# Editing a minibinder against a colicin E3-like ribonuclease domain

A phenylalanine on a target helix was the most distinctive residue of this site, offering an aromatic surface near an aliphatic patch and a pair of arginines. The target was a colicin E3-like ribonuclease domain-containing protein from Bacillota, possibly a single domain of it, and the binder was a helical minibinder of 91 residues. All structures and outcomes described here were predicted computationally, and none was tested in the laboratory.

Target sequence: MEKSERNWREVPFKDYPVVEFLALHRTNHRWKKEWIHTDKKKRRYYHKDPLHGEVEVYDKNGYHIGVLTPQGDHHPTKGKVEGRTINI

Starting binder sequence: MEELREFFERNLRRIASQVGLLIEESPGASLEEQFAPLQEPVRRIVLRAARELGVRDAEELREMARRLGPEAVHRAIARRALELAAEEEAQ

Predicted complex (target, then binder):
């Protein structure tokens, strides 16, 4: 099972390496059908982008700040989208 | 000993990416708050690396990133953290 060749769209978010790296846990909030996750200190919030198999990242106030790969690395072409928010 | 250094080597890009997210956050947050998503002892070591490079808060990080380029700053902090992790294990 080669990580770089997985179809991350089909992988549950809980199985993304970034979730283990940051010890993220599921919250009771959703973005559409995706559970929102956060770190122990609730500093940042994360959910899966099911269309691309990527990770959307928000600050503690729910403002979008970037996109990560499933591994937790900086996304090569995507970044912060001004005005994008979630409810937390 | 090799577990801590190996952990930083294996996760260097992830750590640098977490540092890079700080530039996009709202102003006013302390570095301690902004590195909170990292687990101990990684968080403590990264904070020490940032302080050694003269970065005491998020505004100094942003200013340094503006002057030197954000990727250079993020990588410098992550690489210094790796060196510190190795030094801790050698003790």
């Amino acid at each position: 099972m080669e990580k770089s060749e997985r179809n991350w769209r089909e992988v549950p978010f809980k199985d993304y390496p970034v979730v283990e790296f940051l010890a993220l846990h599921r919250t009771n909030h959703r973005w559409k059908k995706e559970w929102i996750h956060t770190d122990k200190k609730k500093r940042r919030y994360y959910h899966k982008d099911p269309l691309h198999g990527e990770v959307e990242v928000y600050d503690k106030n729910g403002y979008h700040i970037g996109v990560l790969t499933p591994q937790g690395d900086h996304h090569p072409t995507k970044g912060k989208v001004e005005g994008r928010t979630i409810n937390i | 000993m090799e577990e801590l250094r190996e952990f930083f080597e294996r996760n260097l890009r992830r750590i640098a990416s977490q540092v890079g997210l700080l530039i996009e956050e709202s102003p006013g947050a302390s570095l301690e708050e902004q590195f909170a998503p990292l687990q101990e002892p990684v968080r403590r070591i990264v904070l020490r690396a940032a302080r050694e490079l003269g970065v005491r808060d998020a505004e100094e990080l942003r200013e340094m990133a503006r002057r030197l380029g954000p990727e250079a700053v993020h990588r410098a902090i992550a690489r210094r953290a790796l060196e510190l992790a190795a030094e801790e294990e050698a003790q």

In the starting design, binder Phe7, Asn11, Arg14, Ile15 and Leu38 surrounded that phenylalanine, target Phe21. The binder's first helix continued past target Asp73 and His74 toward Ile65, while the loop after its second helix lay against target Arg43 and Arg44. Each trial edited the best design so far and was compared with it.

## Trial 1. P37D+Q39R+E40D

P37D+Q39R+E40D was predicted to bind much worse and was discarded. In this binder loop, Pro37 had rested on target Asp39, Arg43 and Arg44, Gln39 had hydrogen-bonded to the target Phe21 backbone, and Glu40 had no stable contact. The variant could not be placed reliably. Losing the rigid proline may have loosened the loop, although no edit was isolated.

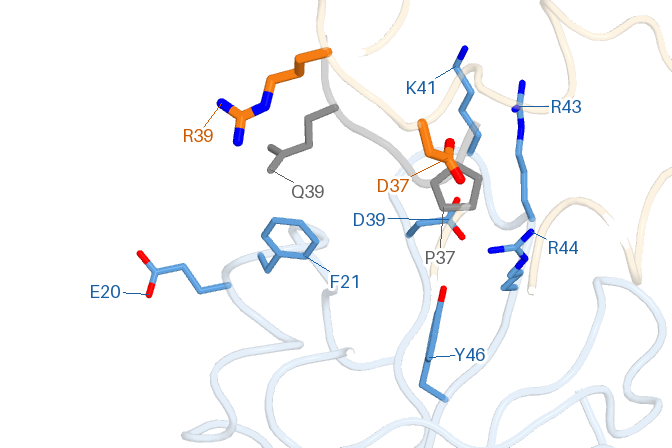
P37D and Q39R are shown with target Glu20, Phe21, Asp39, Lys41, Arg43, Arg44 and Tyr46, with old side chains gray, new ones orange and target residues blue. Here and below, any dashes link polar atoms that lie close in one sampled model; the description keeps to bonds found in a majority of the models.

## Trial 2. R13S+I23L+E24Q

R13S+I23L+E24Q gave a predicted gain, and all three first-helix edits were carried forward. Binder Ser13 replaced a salt bridge to target Asp73 with a hydrogen bond, and the binder Arg14 backbone also bonded to that aspartate, perhaps because serine left more room. Binder Gln24 retained the glutamate's contacts with target Ile65 and Lys80, while binder Leu23 stayed off the interface. The credit could not be divided.

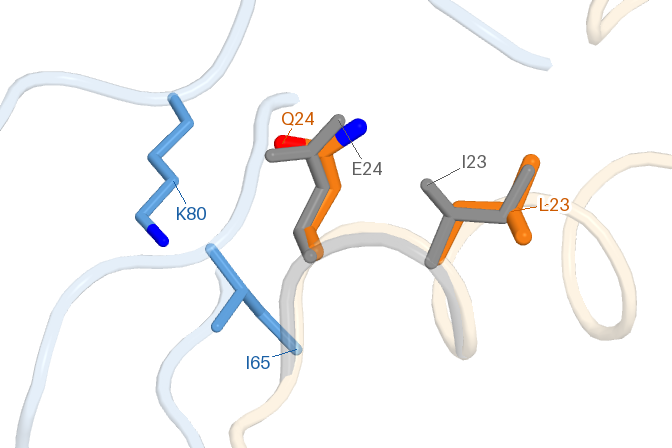
E24Q and I23L are shown with target Ile65 and Lys80.

## Trial 3. E3R+E33D+H74Y

With E3R+E33D+H74Y, predicted affinity was essentially unchanged, and the edits were not kept. Binder position 33 bonded to target Arg43 through its backbone, which either acidic residue could supply. Binder Arg3 found no lasting partner, and binder Tyr74 only grazed target His74.

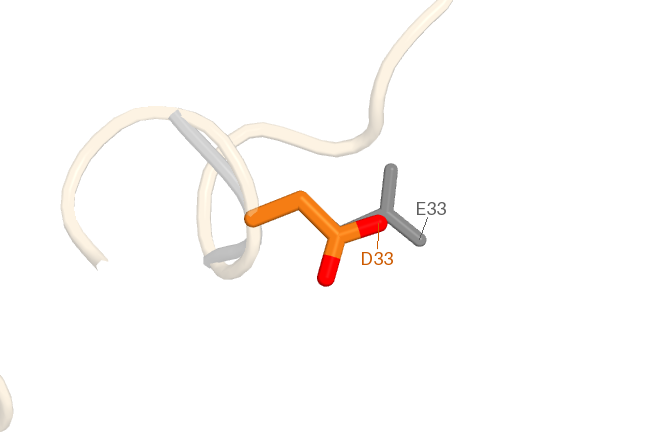
E33D is shown with no target residue close enough to draw.

## Trial 4. R14L

R14L alone caused a large predicted loss. Binder Arg14 had lain against target Phe21, Gln71 and Gly72 and hydrogen-bonded to the Gln71 backbone. With leucine, no dependable binding mode emerged. Arginine combines a long nonpolar stem with a hydrogen-bonding tip, and leucine probably lacked both the reach and the polarity to replace it.

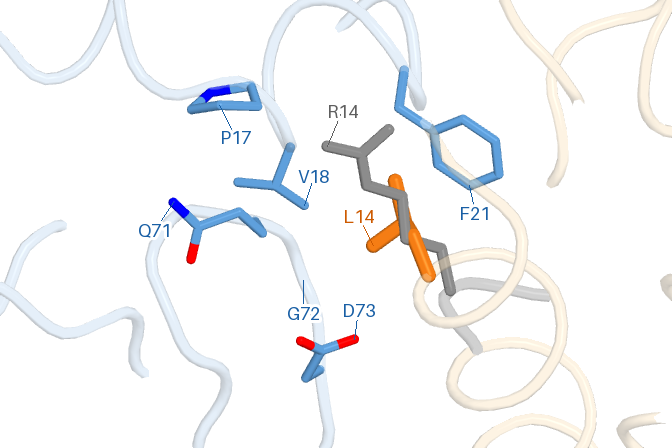
R14L is shown with target Pro17, Val18, Phe21, Gln71, Gly72 and Asp73.

## Trial 5. N11F

N11F was computed to be strongly unfavorable. Asn11, on the binder's first helix, had touched target Phe21, and the variant's placement was uncertain. Aromatic rings often pair well, but here the surrounding binder residues may have left no space for another.

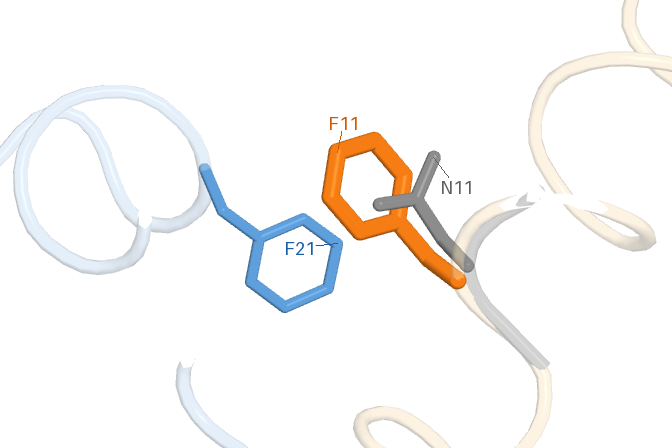
N11F is shown with target Phe21, with the variant laid onto the earlier design's pose.

## Trial 6. R10E+L21F+P37E

Predicted affinity was much lower for R10E+L21F+P37E. Binder Arg10 had made no steady contact, whereas binder Leu21 had met target Arg44, Ile65 and Leu68, and binder Pro37 had met target Asp39, Arg43 and Arg44. The latter two edits were the likelier causes, but no reliable complex was available to confirm this.

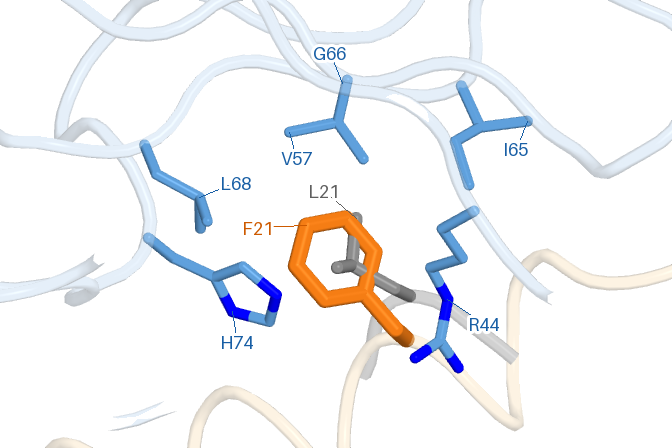
L21F is shown with target Arg44, Val57, Ile65, Gly66, Leu68 and His74.

## Trial 7. R14M+L22F+P37A

R14M+L22F+P37A was predicted to be very harmful. Binder Met14 still touched target Phe21 and Gln71 but lost the arginine's hydrogen bonds, and binder Ala37 retained only target Arg43. Binder Phe22 reached across the target strands, including Arg44 and Ile65, both of which binder Leu21 lost. The ring may have won its contacts by displacing its neighbor.

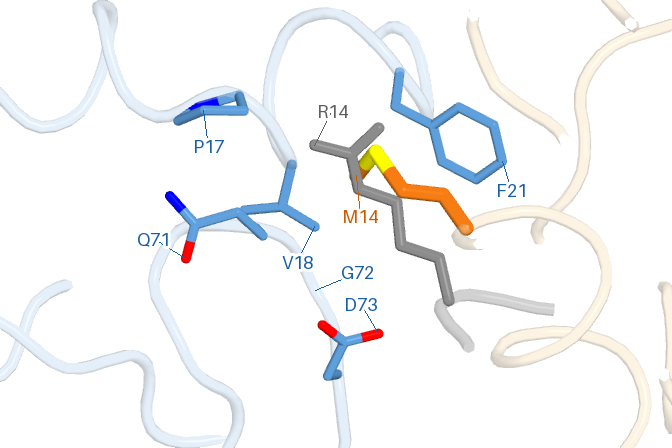
R14M is shown with target Pro17, Val18, Phe21, Gln71, Gly72 and Asp73.

## Trial 8. R14T+L38Y+Q39E

R14T+L38Y+Q39E produced a large predicted loss. All three original binder residues had engaged target Phe21, Arg14 and Leu38 by packing and Gln39 by a hydrogen bond to its backbone. The variant had no trustworthy docked position, plausibly because the enclosure around the ring was disturbed from several sides.

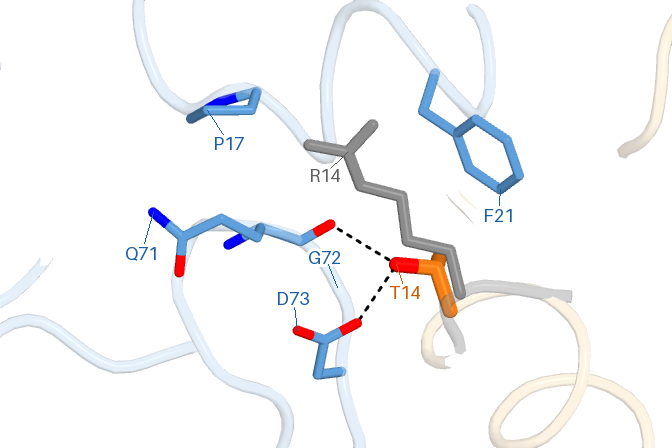
R14T is shown with target Pro17, Phe21, Gln71, Gly72 and Asp73.

## Trial 9. E3R+E6R+L22A

E3R+E6R+L22A was predicted to bind much better and became the best design so far. The contacts did not explain this. Binder positions 3 and 6 remained off the interface, binder Ala22 brushed target Arg44 as leucine had, and binder Gln39 lost its bond to the target Phe21 backbone. Altered surface charge or reduced bulk beside binder Leu21 might have helped.

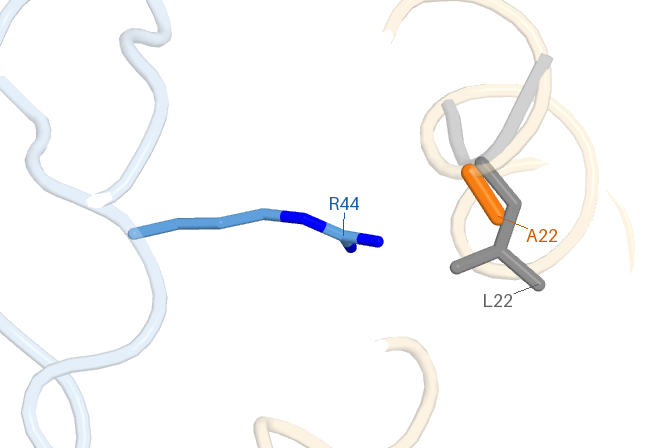
L22A is shown with target Arg44.

## Trial 10. A36G

A36G was predicted to be harmless but offered no advantage and was not kept. Binder Ala36 had leaned on target Lys41 and Arg43, whereas glycine only skimmed target Asp39 and Lys41. In the same binder loop, Gln39 regained its bond to the target Phe21 backbone, possibly offsetting the lost packing.

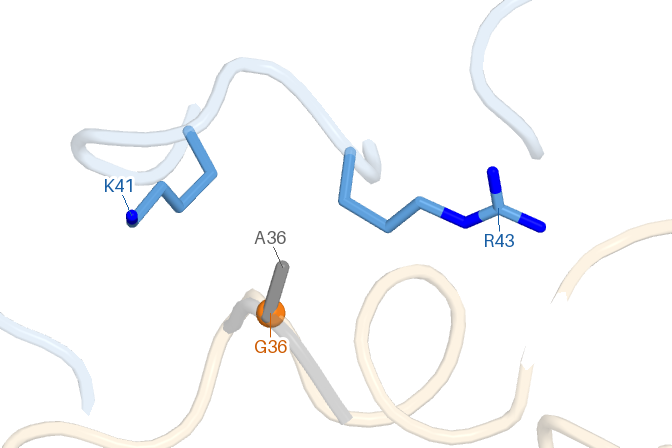
A36G is shown with target Lys41 and Arg43.

## Trial 11. I15W+S17Q+A29E

For I15W+S17Q+A29E, predicted affinity was far lower. Binder Ile15 had adjoined target Phe21, binder Ser17 had fitted against target Asp73 and His74 while bonding to the latter's backbone, and binder Ala29 had scarcely reached target Arg43. The new complex was too uncertain to interpret, though enlarging two closely fitted helix residues could have caused crowding.

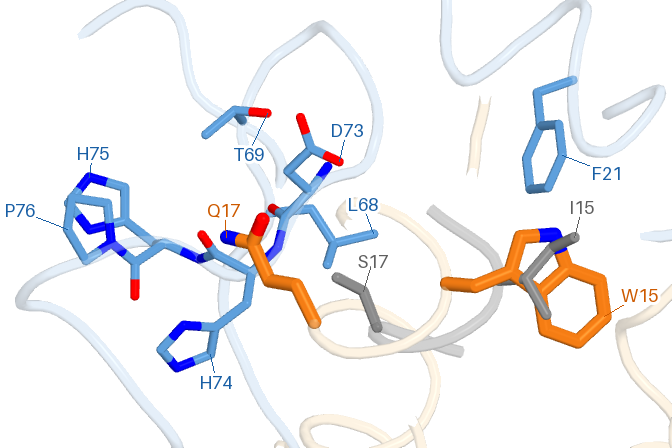
S17Q and I15W are laid onto the earlier design's pose, with target residues including Phe21, Asp73 and His74.

## Trial 12. H74Y

H74Y was computed to be favorable and was carried forward. On the binder's fifth helix, histidine had made no stable contact, while the longer tyrosine lightly touched target His74. So marginal a contact explained little. The same edit had been part of the neutral trial 3, suggesting that its value depended on the surrounding sequence.

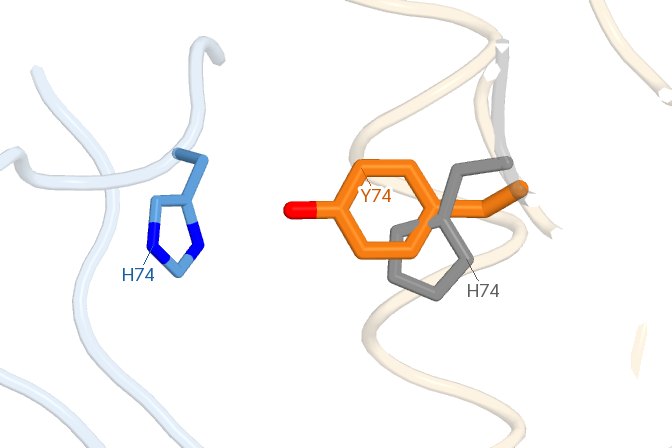
Binder edit H74Y is shown with the target's own His74.

## Trial 13. Q18Y

Q18Y was predicted to bind far worse. Like glutamine, binder Tyr18 contacted target Leu22 and hydrogen-bonded to target Arg44. However, binder Ala36 and Pro37 lost their packing on target Arg43 and Arg44, respectively. The bulky ring on the first helix may have disturbed the seating of this loop.

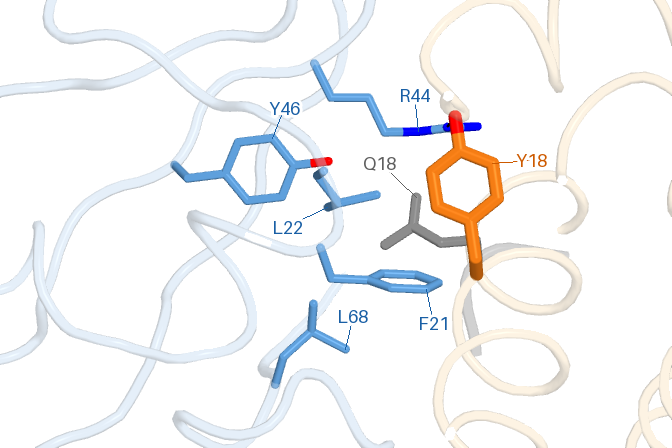
Q18Y is shown with target Phe21, Leu22, Arg44, Tyr46 and Leu68.

## Trial 14. L21F+Q24E+P37G

L21F+Q24E+P37G was computed to be highly unfavorable. Binder Phe21 added target Arg44 and His74 to the leucine's contacts, and binder Glu24 preserved those of glutamine. Binder Gly37 barely met the surface that proline had covered, and binder Glu25 lost target Ile65. A looser loop, an oversized ring or the reversal of E24Q could each have contributed.

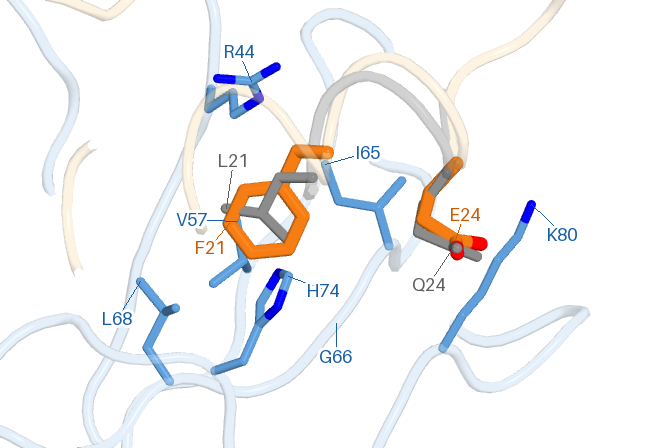
L21F and Q24E are shown with target residues including Arg44, Ile65, His74 and Lys80.

## Trial 15. R14L+L21W+Q24V

R14L+L21W+Q24V brought a large predicted loss. Binder Leu14 still lay against target Phe21 but lacked the hydrogen bonds to target Gln71 and Asp73, and binder Val24 lost target Ile65 and Lys80. Binder Trp21 spread more widely over the target strands without rescuing the design. Judging by trial 4, R14L alone may have been enough.

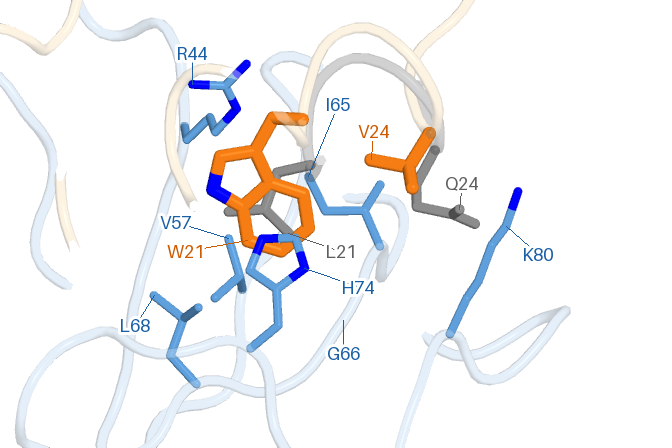
L21W and Q24V are shown with target residues including Val57, Ile65, Leu68 and Lys80.

## Trial 16. Q18N+L21F+E25N

With Q18N+L21F+E25N, predicted affinity was much lower. The shorter binder Asn18 lost the hydrogen bond to target Arg44, and neutral binder Asn25 gave up the salt bridges to target Arg43 and Arg44. Binder Phe21 widened its contacts, but binder Gln24 left target Ilе65 and Lys80. Extra nonpolar contact apparently could not replace the polar network.

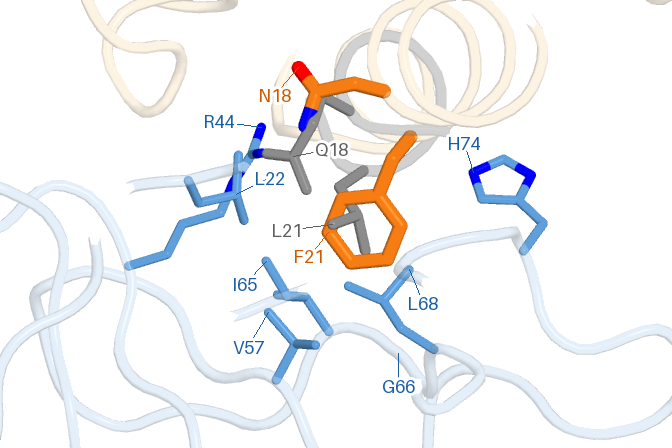
L21F and Q18N are shown with target residues including Leu22, Arg44, Ile65 and Leu68.

## Trial 17. Q24V+E25V+Q34D

Q24V+E25V+Q34D was predicted to be strongly harmful. Binder Val24 still touched target Ile65 and Lys80, but its backbone no longer bonded to the lysine. Binder Val25 could not pair with target Arg43 and Arg44. Binder Asp34, on the second helix, formed a new salt bridge to target Arg43, which seemingly did not compensate.

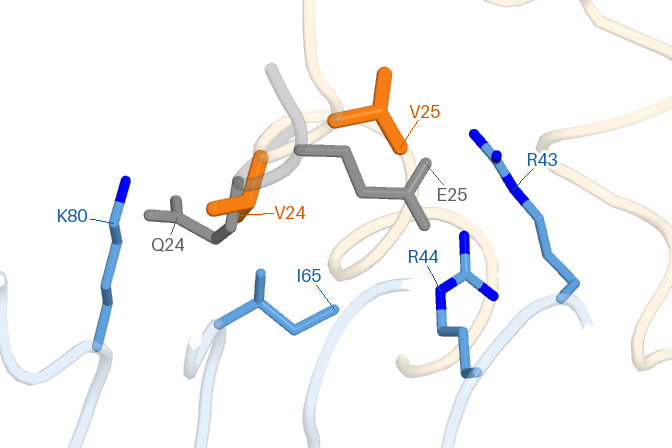
Q24V and E25V are shown with target Arg43, Arg44, Ile65 and Lys80.

## Trial 18. Q18A

Q18A was predicted to bind worse. Binder Ala18 made a backbone hydrogen bond to target Arg44 but no longer reached target Leu22. Binder Arg14 gained a salt bridge to target Asp73, and binder Gln39 bonded to the target Glu20 backbone, without making up the difference. Together with the tyrosine and asparagine variants, this suggested that glutamine supplied reach without excess bulk.

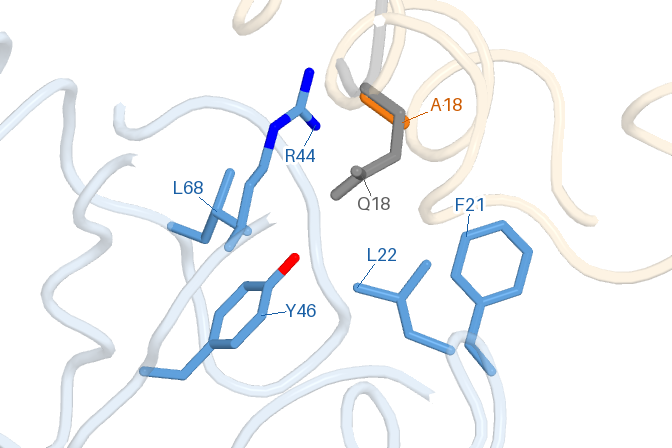
Q18A is shown with target Phe21, Leu22, Arg44, Tyr46 and Leu68.

## Trial 19. Q24I

Q24I resulted in a predicted loss. Binder Ile24 stayed against target Ile65 but lost both packing and the backbone hydrogen bond with target Lys80, and binder Gln18 lost its bond to target Arg44. Both valine variants had also lacked the lysine bond, so beta-branched side chains may have fitted poorly at this helix end.

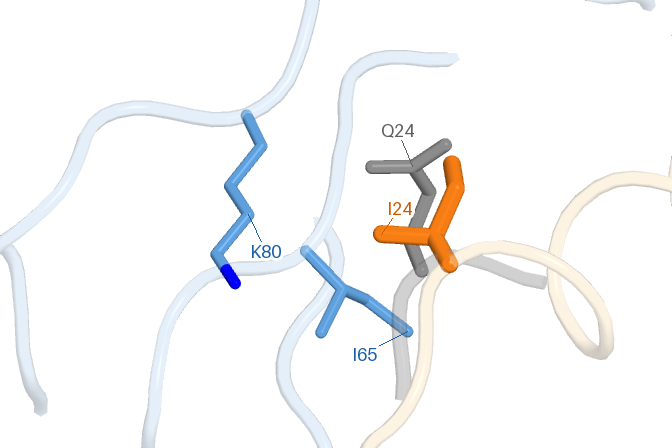
Q24I is shown with target Ile65 and Lys80.

## The final design and what the target favored

The overall best design came from trial 12 and carried E3R+E6R+R13S+L22A+I23L+E24Q+H74Y. It was predicted to bind much better than the starting design, and its interface was modelled with confidence.

Final binder sequence: MERLRRFFERNLSRIASQVGLALQESPGASLEEQFAPLQEPVRRIVLRAARELGVRDAEELREMARRLGPEAVYRAIARRALELAAEEEAQ

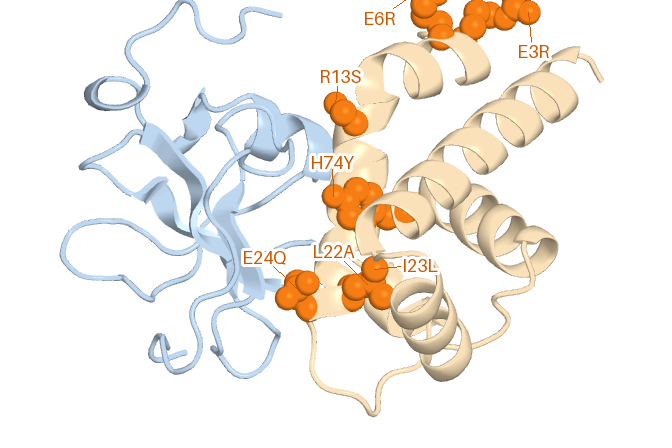
The whole final complex is shown with the target pale blue, the binder pale orange and side chains that differ from the start as orange spheres.

The predictions favored a close enclosure of target Phe21 by binder Phe7, Asn11, Arg14, Ile15 and Leu38. Single edits supported a compact residue at binder position 11, a long hydrogen-bonding arginine at 14, and slender polar glutamines at 18 and 24, the latter pair facing target Arg44 and Lys80, respectively. Tyrosine was preferred to histidine at peripheral binder position 74.

Combined edits pointed, less certainly, to small serines at binder positions 13 and 17 beside target Asp73, and to binder Leu21 on the patch formed by target Val57, Ile65 and Leu68. They also favored an acidic residue at binder position 25 and proline at 37, both against target Arg43 and Arg44.

The predictions argued against aromatic residues at binder positions 11 and 18, and probably at 15, 21 and 22, as well as beta-branched residues at 24 and removal of the charges at 14 and 25. Larger side chains often touched more of the target in designs predicted to bind worse. The predicted gains came from preserving the central contacts while adjusting the residues around them.